# Side-chain swaps in a minibinder against a Microbispora protein

The target was the bacterial SCP orthologue domain-containing protein from Microbispora.

Target sequence: MYEQYLHGVPEAADTVRRWARTTARQHHPALADECERIIARLVADAVPRTPADGLIKVVIIPSLTGLRIEVGDPGDPVPSGAGSEWAEVSTLAASFGASRTAQGHRAWAELRKPTRAGGDVR

Starting binder sequence: QNYPEVYEIGIRLDSADEVTPELLEALARDFRDEYASPDDEVELDIEVLYYPDGTPTVVAILRKRRQ

Here is the predicted structure of the unmutated complex.
């Protein structure tokens, strides 16, 4: 498990990109581009919910089959409803999700390395 | 607080043929079991979104009501 904390500033997404690519390359090099794009998007979405003195927590969890990305922020004290910006994430991730509670906002995405045998097996 | 907790999950499938009532019911059951107790009051919505290439994404949203 790999963790980073970022300030809620517009530059946070760019700051996290190199760390995410390097971390992903250590475990699943074929997923490094996707990991970087997803984490930068999730962090960018978290910035407006994060006060200037607040922190965004970013986690990358490697597994044998891929990478899980988690991004948490303190969120609005009043939950704003379901996330609406899954367009890019849904094209890259095998699964994704979010929670919005009194404890804050958390979003996640799971990337899986491609298989040569073809389609998704359930 | 008067606002419910909200949980959202999306799962991309390889083809529209995988979207069956049995799959949707299983996803709904698993999602509810993960985030809610049997005595919780919840709203669970499931929607299937299709991309231009015909691939589906199943999106589920669970809202837990405050008692």
């Amino acid at each position: 498990m790999y963790e980073q904390y970022l300030h809620g500033v517009p530059e946070a997404a760019d700051t996290v990109r190199r760390w995410a690519r390097t971390t992903a390359r250590q475990h699943h090099p074929a997923l490094a581009d996707e990991c970087e794009r997803i984490i930068a998007r999730l962090v960018a979405d978290a910035v407006p919910r994060t006060p200037a003195d607040g922190l965004i927590k970013v986690v990358i969890i490697p597994s044998l089959t891929g990478l899980r990305i988690e991004v948490g922020d303190p969120g609005d004290p009043v939950p704003s409803g379901a996330g609406s910006e899954w367009a890019e994430v849904s094209t890259l991730a095998a699964s994704f999700g979010a929670s919005r509670t009194a404890q804050g906002h958390r979003a996640w995405a799971e990337l899986r390395k491609p298989t040569r045998a073809g389609g998704d097996v359930r | 607080q008067n606002y419910p907790e909200v949980y959202e999950i999306g799962i991309r499938l390889d083809s529209a043929d995988e979207v069956t009532p049995e799959l949707l019911e299983a996803l709904a059951r698993d999602f509810r079991d993960e985030y809610a107790s049997p005595d919780d009051e919840v709203e669970l919505d499931i929607e299937v979104l299709y991309y231009p290439d015909g691939t589906p994404t199943v999106v589920a949203i669970l809202r837990k009501r405050r008692q």

All structures and binding outcomes described here were predicted by computation, and none was measured in an assay.

## R12Y

The prediction for R12Y was impaired binding relative to the starting design, which served as the first baseline. R12, on the binder's first strand, had made a backbone hydrogen bond with target A94 and another hydrogen bond to the backbone of target S90. The variant could not be placed reliably on the target. A rigid tyrosine probably could not reach the target backbone as the long, flexible arginine had, and R12 was kept.

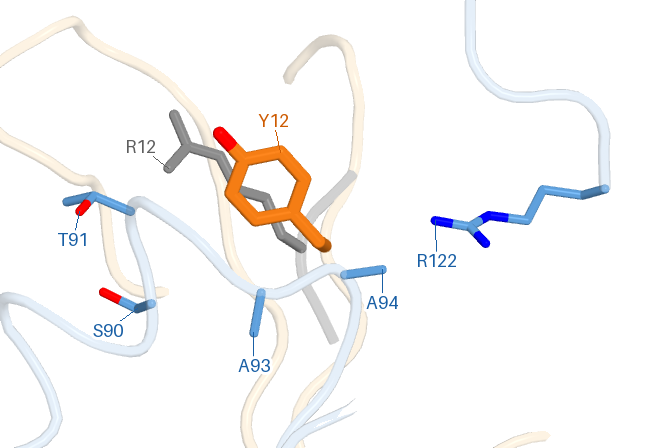
R12Y overlaid on the baseline pose, with the old side chain gray, the new one orange and target residues, including S90, T91 and A94, blue. Throughout, dashed lines are the polar contacts of just the one model drawn; the text goes by what most predictions agree on, which may be fewer bonds.

## Q1G

Carrying Q1G, the binder was predicted to bind about as well as the baseline. Q1, in the binder's N-terminal loop, had only grazed target P77, and glycine made no lasting contact. The side chain appeared to contribute little, and the baseline stood.

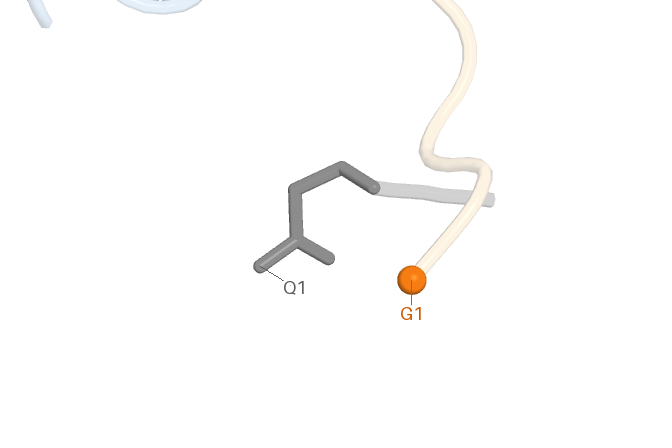
Q1G, with the old binder overlaid on the new pose and no target residue near enough to be drawn.

## E8Q

Predicted affinity was roughly maintained after E8Q. On the binder's first strand, E8 had formed a salt bridge with target R100, a hydrogen bond to target W86 and a backbone pairing with target A98. Glutamine lost the salt bridge but kept both hydrogen bonds and rested against W86. The charge therefore seemed dispensable when a polar group of similar reach remained. The swap was not adopted.

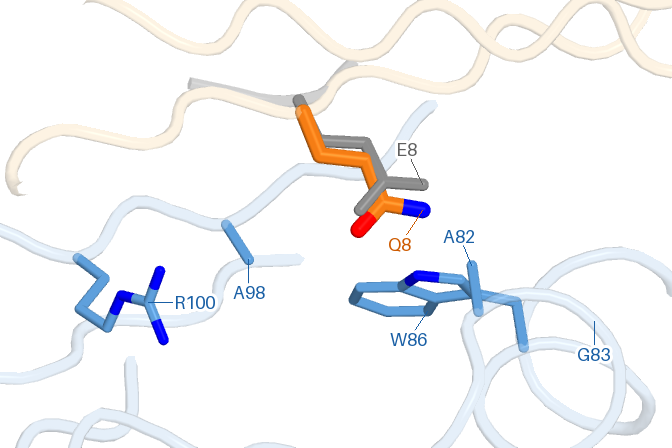
E8Q beside target W86, A98 and R100.

## E18A

For E18A, the model returned essentially unaltered binding. Binder loop residue E18 had made only a glancing contact with target R122, and alanine had no consistent partner. Despite their opposite charges, E18 and R122 apparently added little as a pair, and the baseline stayed the same.

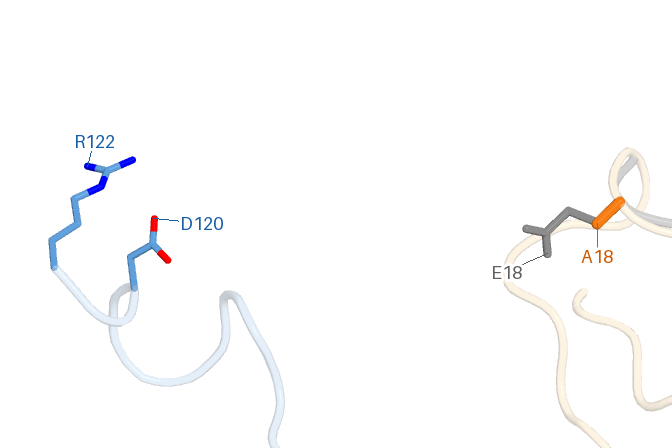
E18A with target D120 and R122.

## Y51F

With Y51F, the binder was about level with the baseline in predicted binding. Y51, on the binder's second strand, had leaned against target S90 and hydrogen-bonded to it. Phenylalanine, lacking the hydroxyl, lost that bond but lay against target A87, S90 and T91. Broader packing may have offset the loss. Tyrosine remained in the baseline.

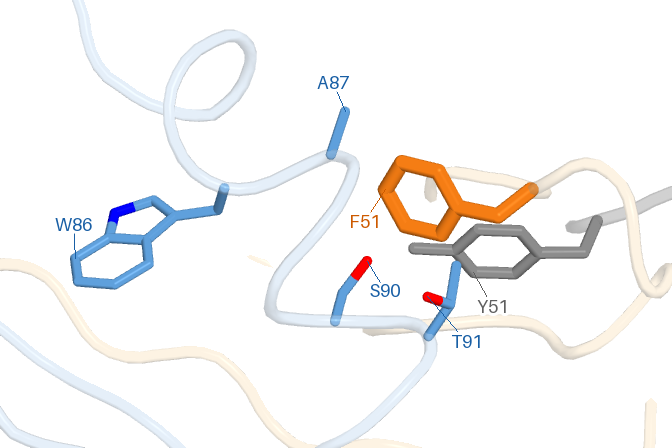
Y51F with target W86, A87, S90 and T91.

## G10A

Computed affinity decreased following G10A. G10, in the binder's first strand, had paired its backbone with that of target F96, whereas the alanine variant had no dependable binding geometry. Glycine has no side chain and permits a very close approach, so even a methyl group may have crowded the target here. The swap was discarded.

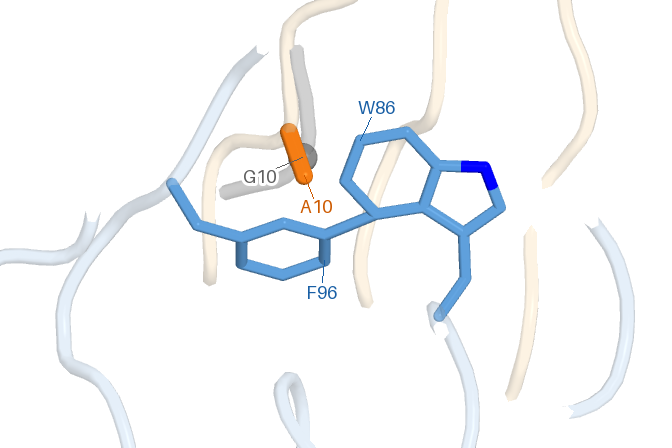
G10A near target W86 and F96.

## E18D

Modelling of E18D indicated much the same binding as the baseline. Aspartate kept the charge in this binder loop on a shorter side chain, and the faint contact with target R122 lapsed. As with alanine, the position appeared peripheral, and E18 stayed.

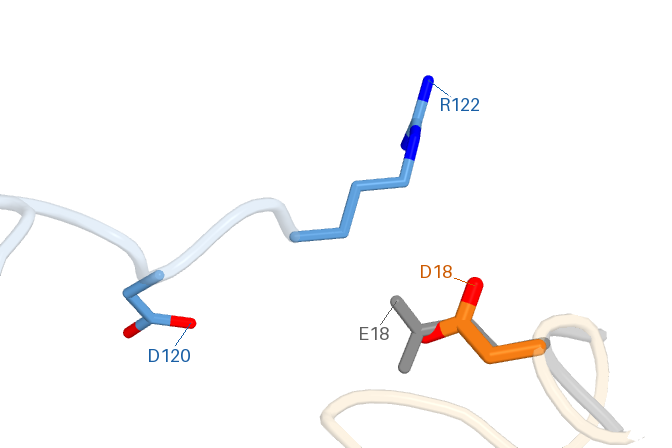
E18D with target D120 and R122.

## Y3F + I9Y

Bearing Y3F + I9Y, the binder was improved in predicted binding. In its N-terminal loop, Y3 had rested on target V78, while F3 found no regular partner. On its first strand, Y9 lay against target W108 as I9 had, and nearby binder I11 gained a contact with target S95.

An aromatic ring may have suited the broad tryptophan surface better than a branched aliphatic chain, but the swaps came together and neither could be credited alone. Both entered the new baseline.

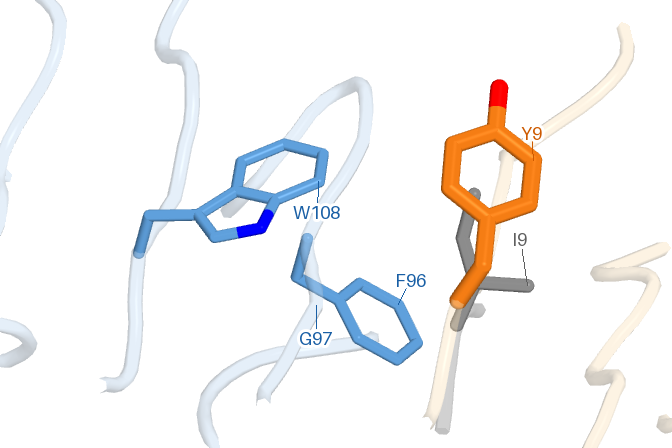
I9Y with target F96, G97 and W108.

## E8A

Against the new baseline, expected affinity fell after E8A. Binder E8 had touched and hydrogen-bonded to target W86, paired with the backbone of target A98 and formed a salt bridge with target R100, although it sat near the like charge of target E85. The alanine variant gave no trustworthy pose. Since glutamine had been tolerated earlier, the loss probably reflected the missing length and hydrogen-bonding ability more than the missing charge. E8 was retained.

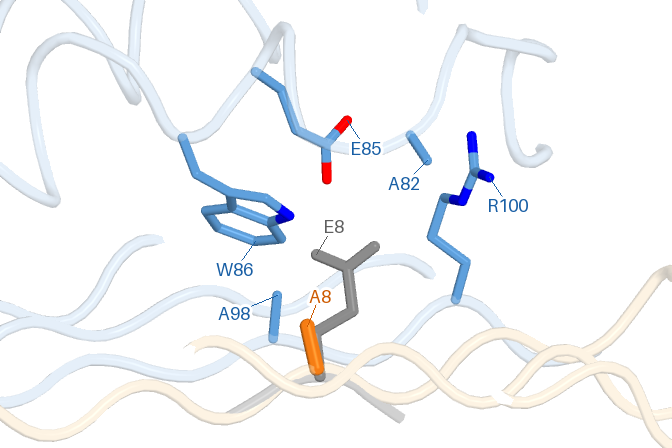
E8A among target E85, W86, A98 and R100.

## I11S

The computed result for I11S was little change in binding. I11, on the binder's first strand, had sat against target S95. The smaller serine only brushed target A94, S95 and F96, and binder E8 lost its packing with target W86. Hydrophobic bulk seemed unnecessary at position 11, but serine offered no advantage and was not carried forward.

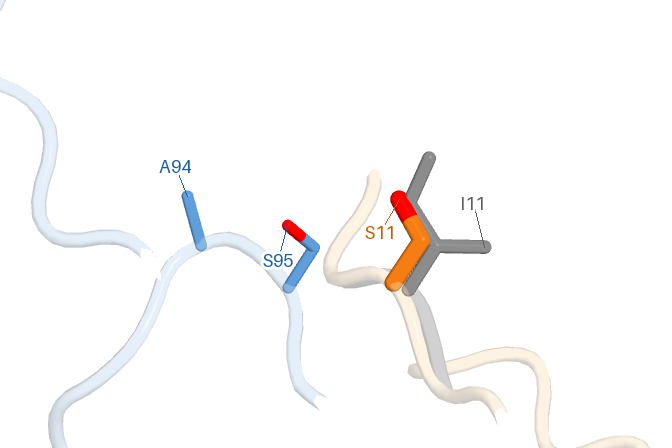
I11S beside target A94 and S95.

## G10A + Y51D

Carrying G10A + Y51D, the binder was severely impaired in predicted binding. In the baseline, binder G10 had paired with target F96, while binder Y51 had contacted target S90 and T91 and hydrogen-bonded to S90. The variant's placement was too uncertain for new contacts to be assigned.

G10A alone had caused a smaller setback on the earlier baseline. Exchanging the ring at position 51 for a short, charged group may thus have added to the damage, although Y51D was not tested separately. Both swaps were dropped.

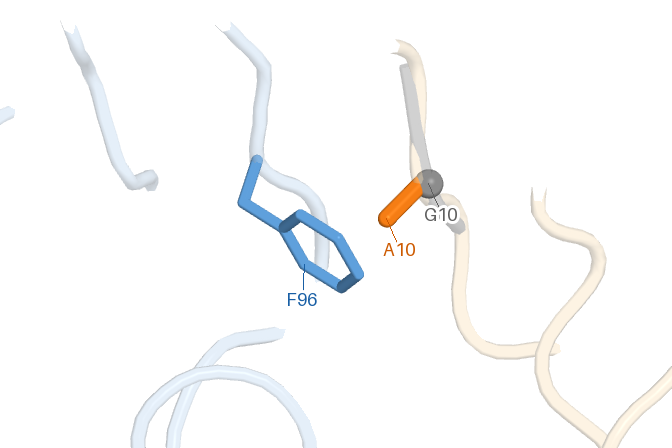
G10A from the double variant, overlaid on the baseline pose beside target F96.

## G10D

Predicted affinity dropped sharply with G10D. Binder G10 had supplied the backbone hydrogen bond with target F96, and with aspartate the model settled on no clear complex. The result agreed with the idea of a tight space at this strand position, where a carboxylate would add both bulk and a charge that is costly to bury. Glycine was kept.

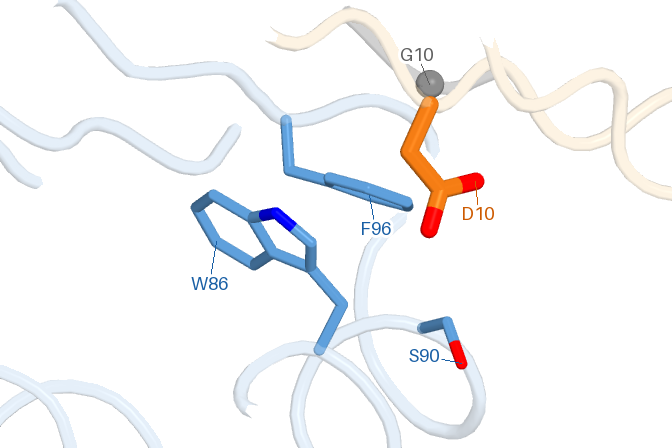
G10D overlaid on the baseline pose, with target W86, S90 and F96.

## Y7R

The model's result for Y7R was weaker binding. Y7, on the binder's first strand, had lain across target S99 and T101, and the arginine variant could not be positioned with confidence. A flat ring probably covered these small residues better than a flexible, charged chain could, and Y7 stayed.

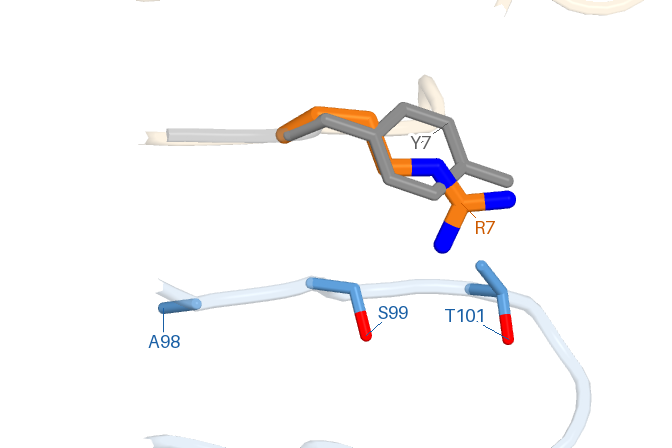
Y7R with target A98, S99 and T101.

## Y51H

With Y51H, the binder surpassed the baseline in predicted binding. Histidine kept the second strand's packing against target S90 and T91 but lost tyrosine's hydrogen bonds to S90, and binder R63 came close to the like charge of target R100. These contacts did not explain the gain. Together with the phenylalanine result, they suggested that a ring suited the site and that the hydroxyl was optional. H51 joined the baseline.

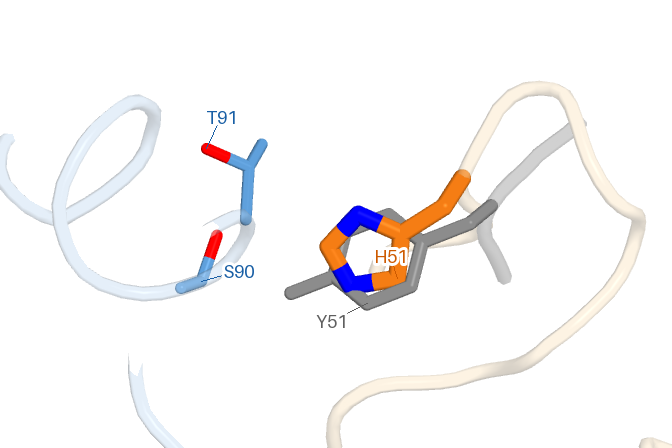
Y51H beside target S90 and T91.

## V59I

Modelled affinity increased following V59I. On the binder's third strand, V59 had scarcely reached target W86 and F96, whereas isoleucine, larger by one carbon, settled against F96. The close approach of binder R63 to target R100 also disappeared. Better filling of the space beside the aromatic ring was a likely cause, perhaps helped by reduced repulsion. I59 was carried forward.

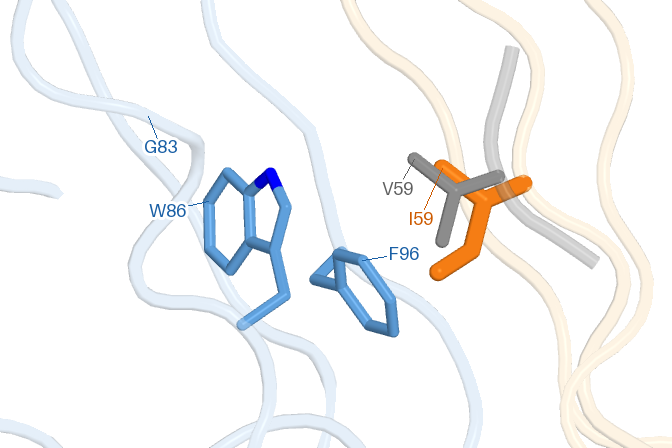
V59I with target G83, W86 and F96.

## E5D + L49I

The prediction for E5D + L49I was greatly impaired binding. E5, on the binder's first strand, had rested against target T101, and L49, on its second, had just skimmed target S90. No reliable pose emerged for the variant. Aspartate generally favors strands less than glutamate does, and the branching of isoleucine may have disturbed local packing, but the two effects could not be separated. Neither swap was kept.

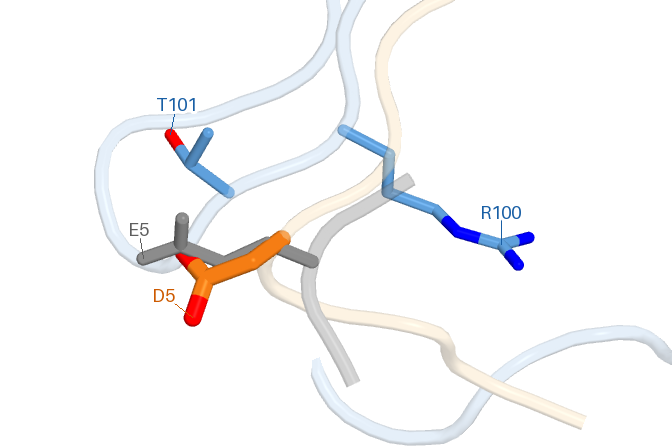
E5D from the double variant, overlaid on the baseline pose near target R100 and T101.

## F3Q

Bearing F3Q, the binder was essentially unchanged in computed binding. Neither residue at this binder loop position held a persistent contact with the target, although binder I59 gained one with target W86. The phenyl ring seemed to contribute little, but with no improvement the baseline retained F3.

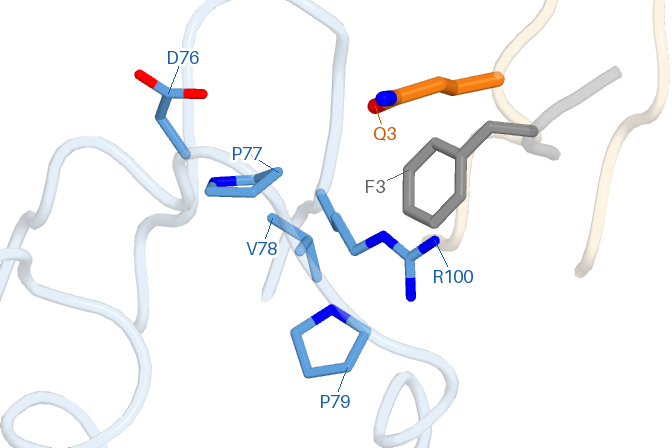
F3Q with target P77, V78, P79 and R100.

## F3W + A60L

Predicted affinity rose greatly following F3W + A60L. In the binder's loop, W3 lightly touched target P79, where F3 had lacked a stable partner. On its third strand, neither A60 nor L60 made sustained contact with the target. Elsewhere, binder E8 gained packing against target G83 and hydrogen bonds to both the backbone and the side chain of target S84.

The contacts of the swapped residues did not account for so large a gain. Leucine may have altered packing within the binder, or tryptophan may have shifted the target loop toward E8, but neither swap was isolated. Both were adopted.

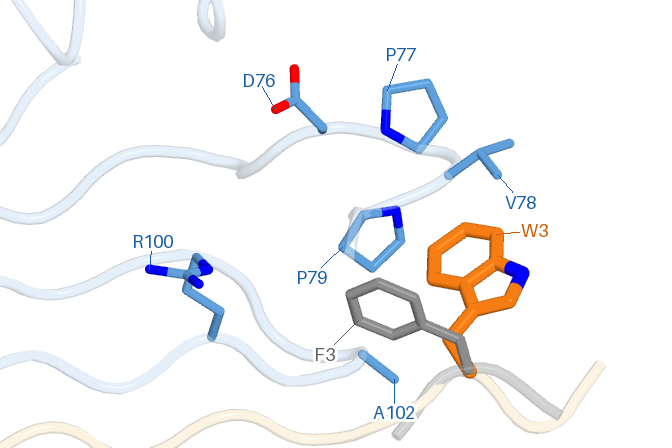
F3W with target P77, V78, P79 and R100.

## The final design and what the predictions favored

The best design carried Y3W + I9Y + Y51H + V59I + A60L relative to the start. It was predicted to bind far better than the starting design, and its interface was modelled with confidence.

Final binder sequence: QNWPEVYEYGIRLDSADEVTPELLEALARDFRDEYASPDDEVELDIEVLYHPDGTPTVILILRKRRQ

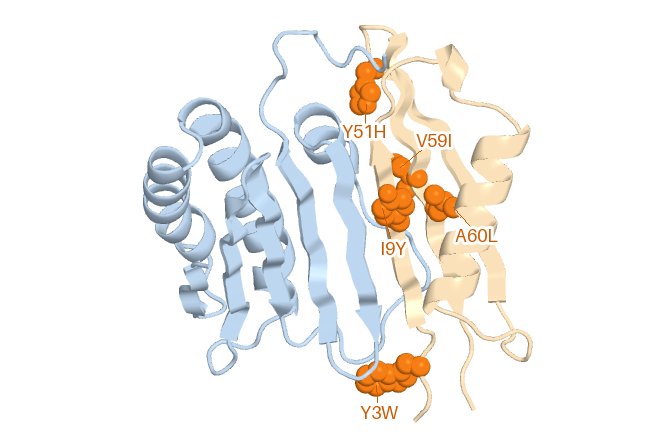
The final complex, with the target pale blue, the binder pale orange and the side chains that differ from the start shown as orange spheres.

The predictions favored a binder whose first strand paired with a target strand, through backbone hydrogen bonds from binder V6, E8, G10 and R12 to target R100, A98, F96 and A94, respectively. Along that binder strand, they favored glycine at position 10, arginine at 12 and a long polar side chain at 8 able to hydrogen-bond to target W86. Tyrosine suited position 7, over target S99 and T101. Tyrosine at 9, against target W108, was supported only as part of a pair, as were binder W3 and L60.

On the binder's other strands, the predictions favored a ring at position 51 against target S90 and T91, with histidine the best of those tried, and isoleucine at 59 against target W86 and F96. Binder positions 1, 11 and 18 tolerated the swaps tried without benefit. The changes to avoid, by these predictions, were adding a side chain at 10, trimming E8 to alanine, placing arginine at 7 or tyrosine at 12, combining E5D with L49I and, less certainly, putting aspartate at 51.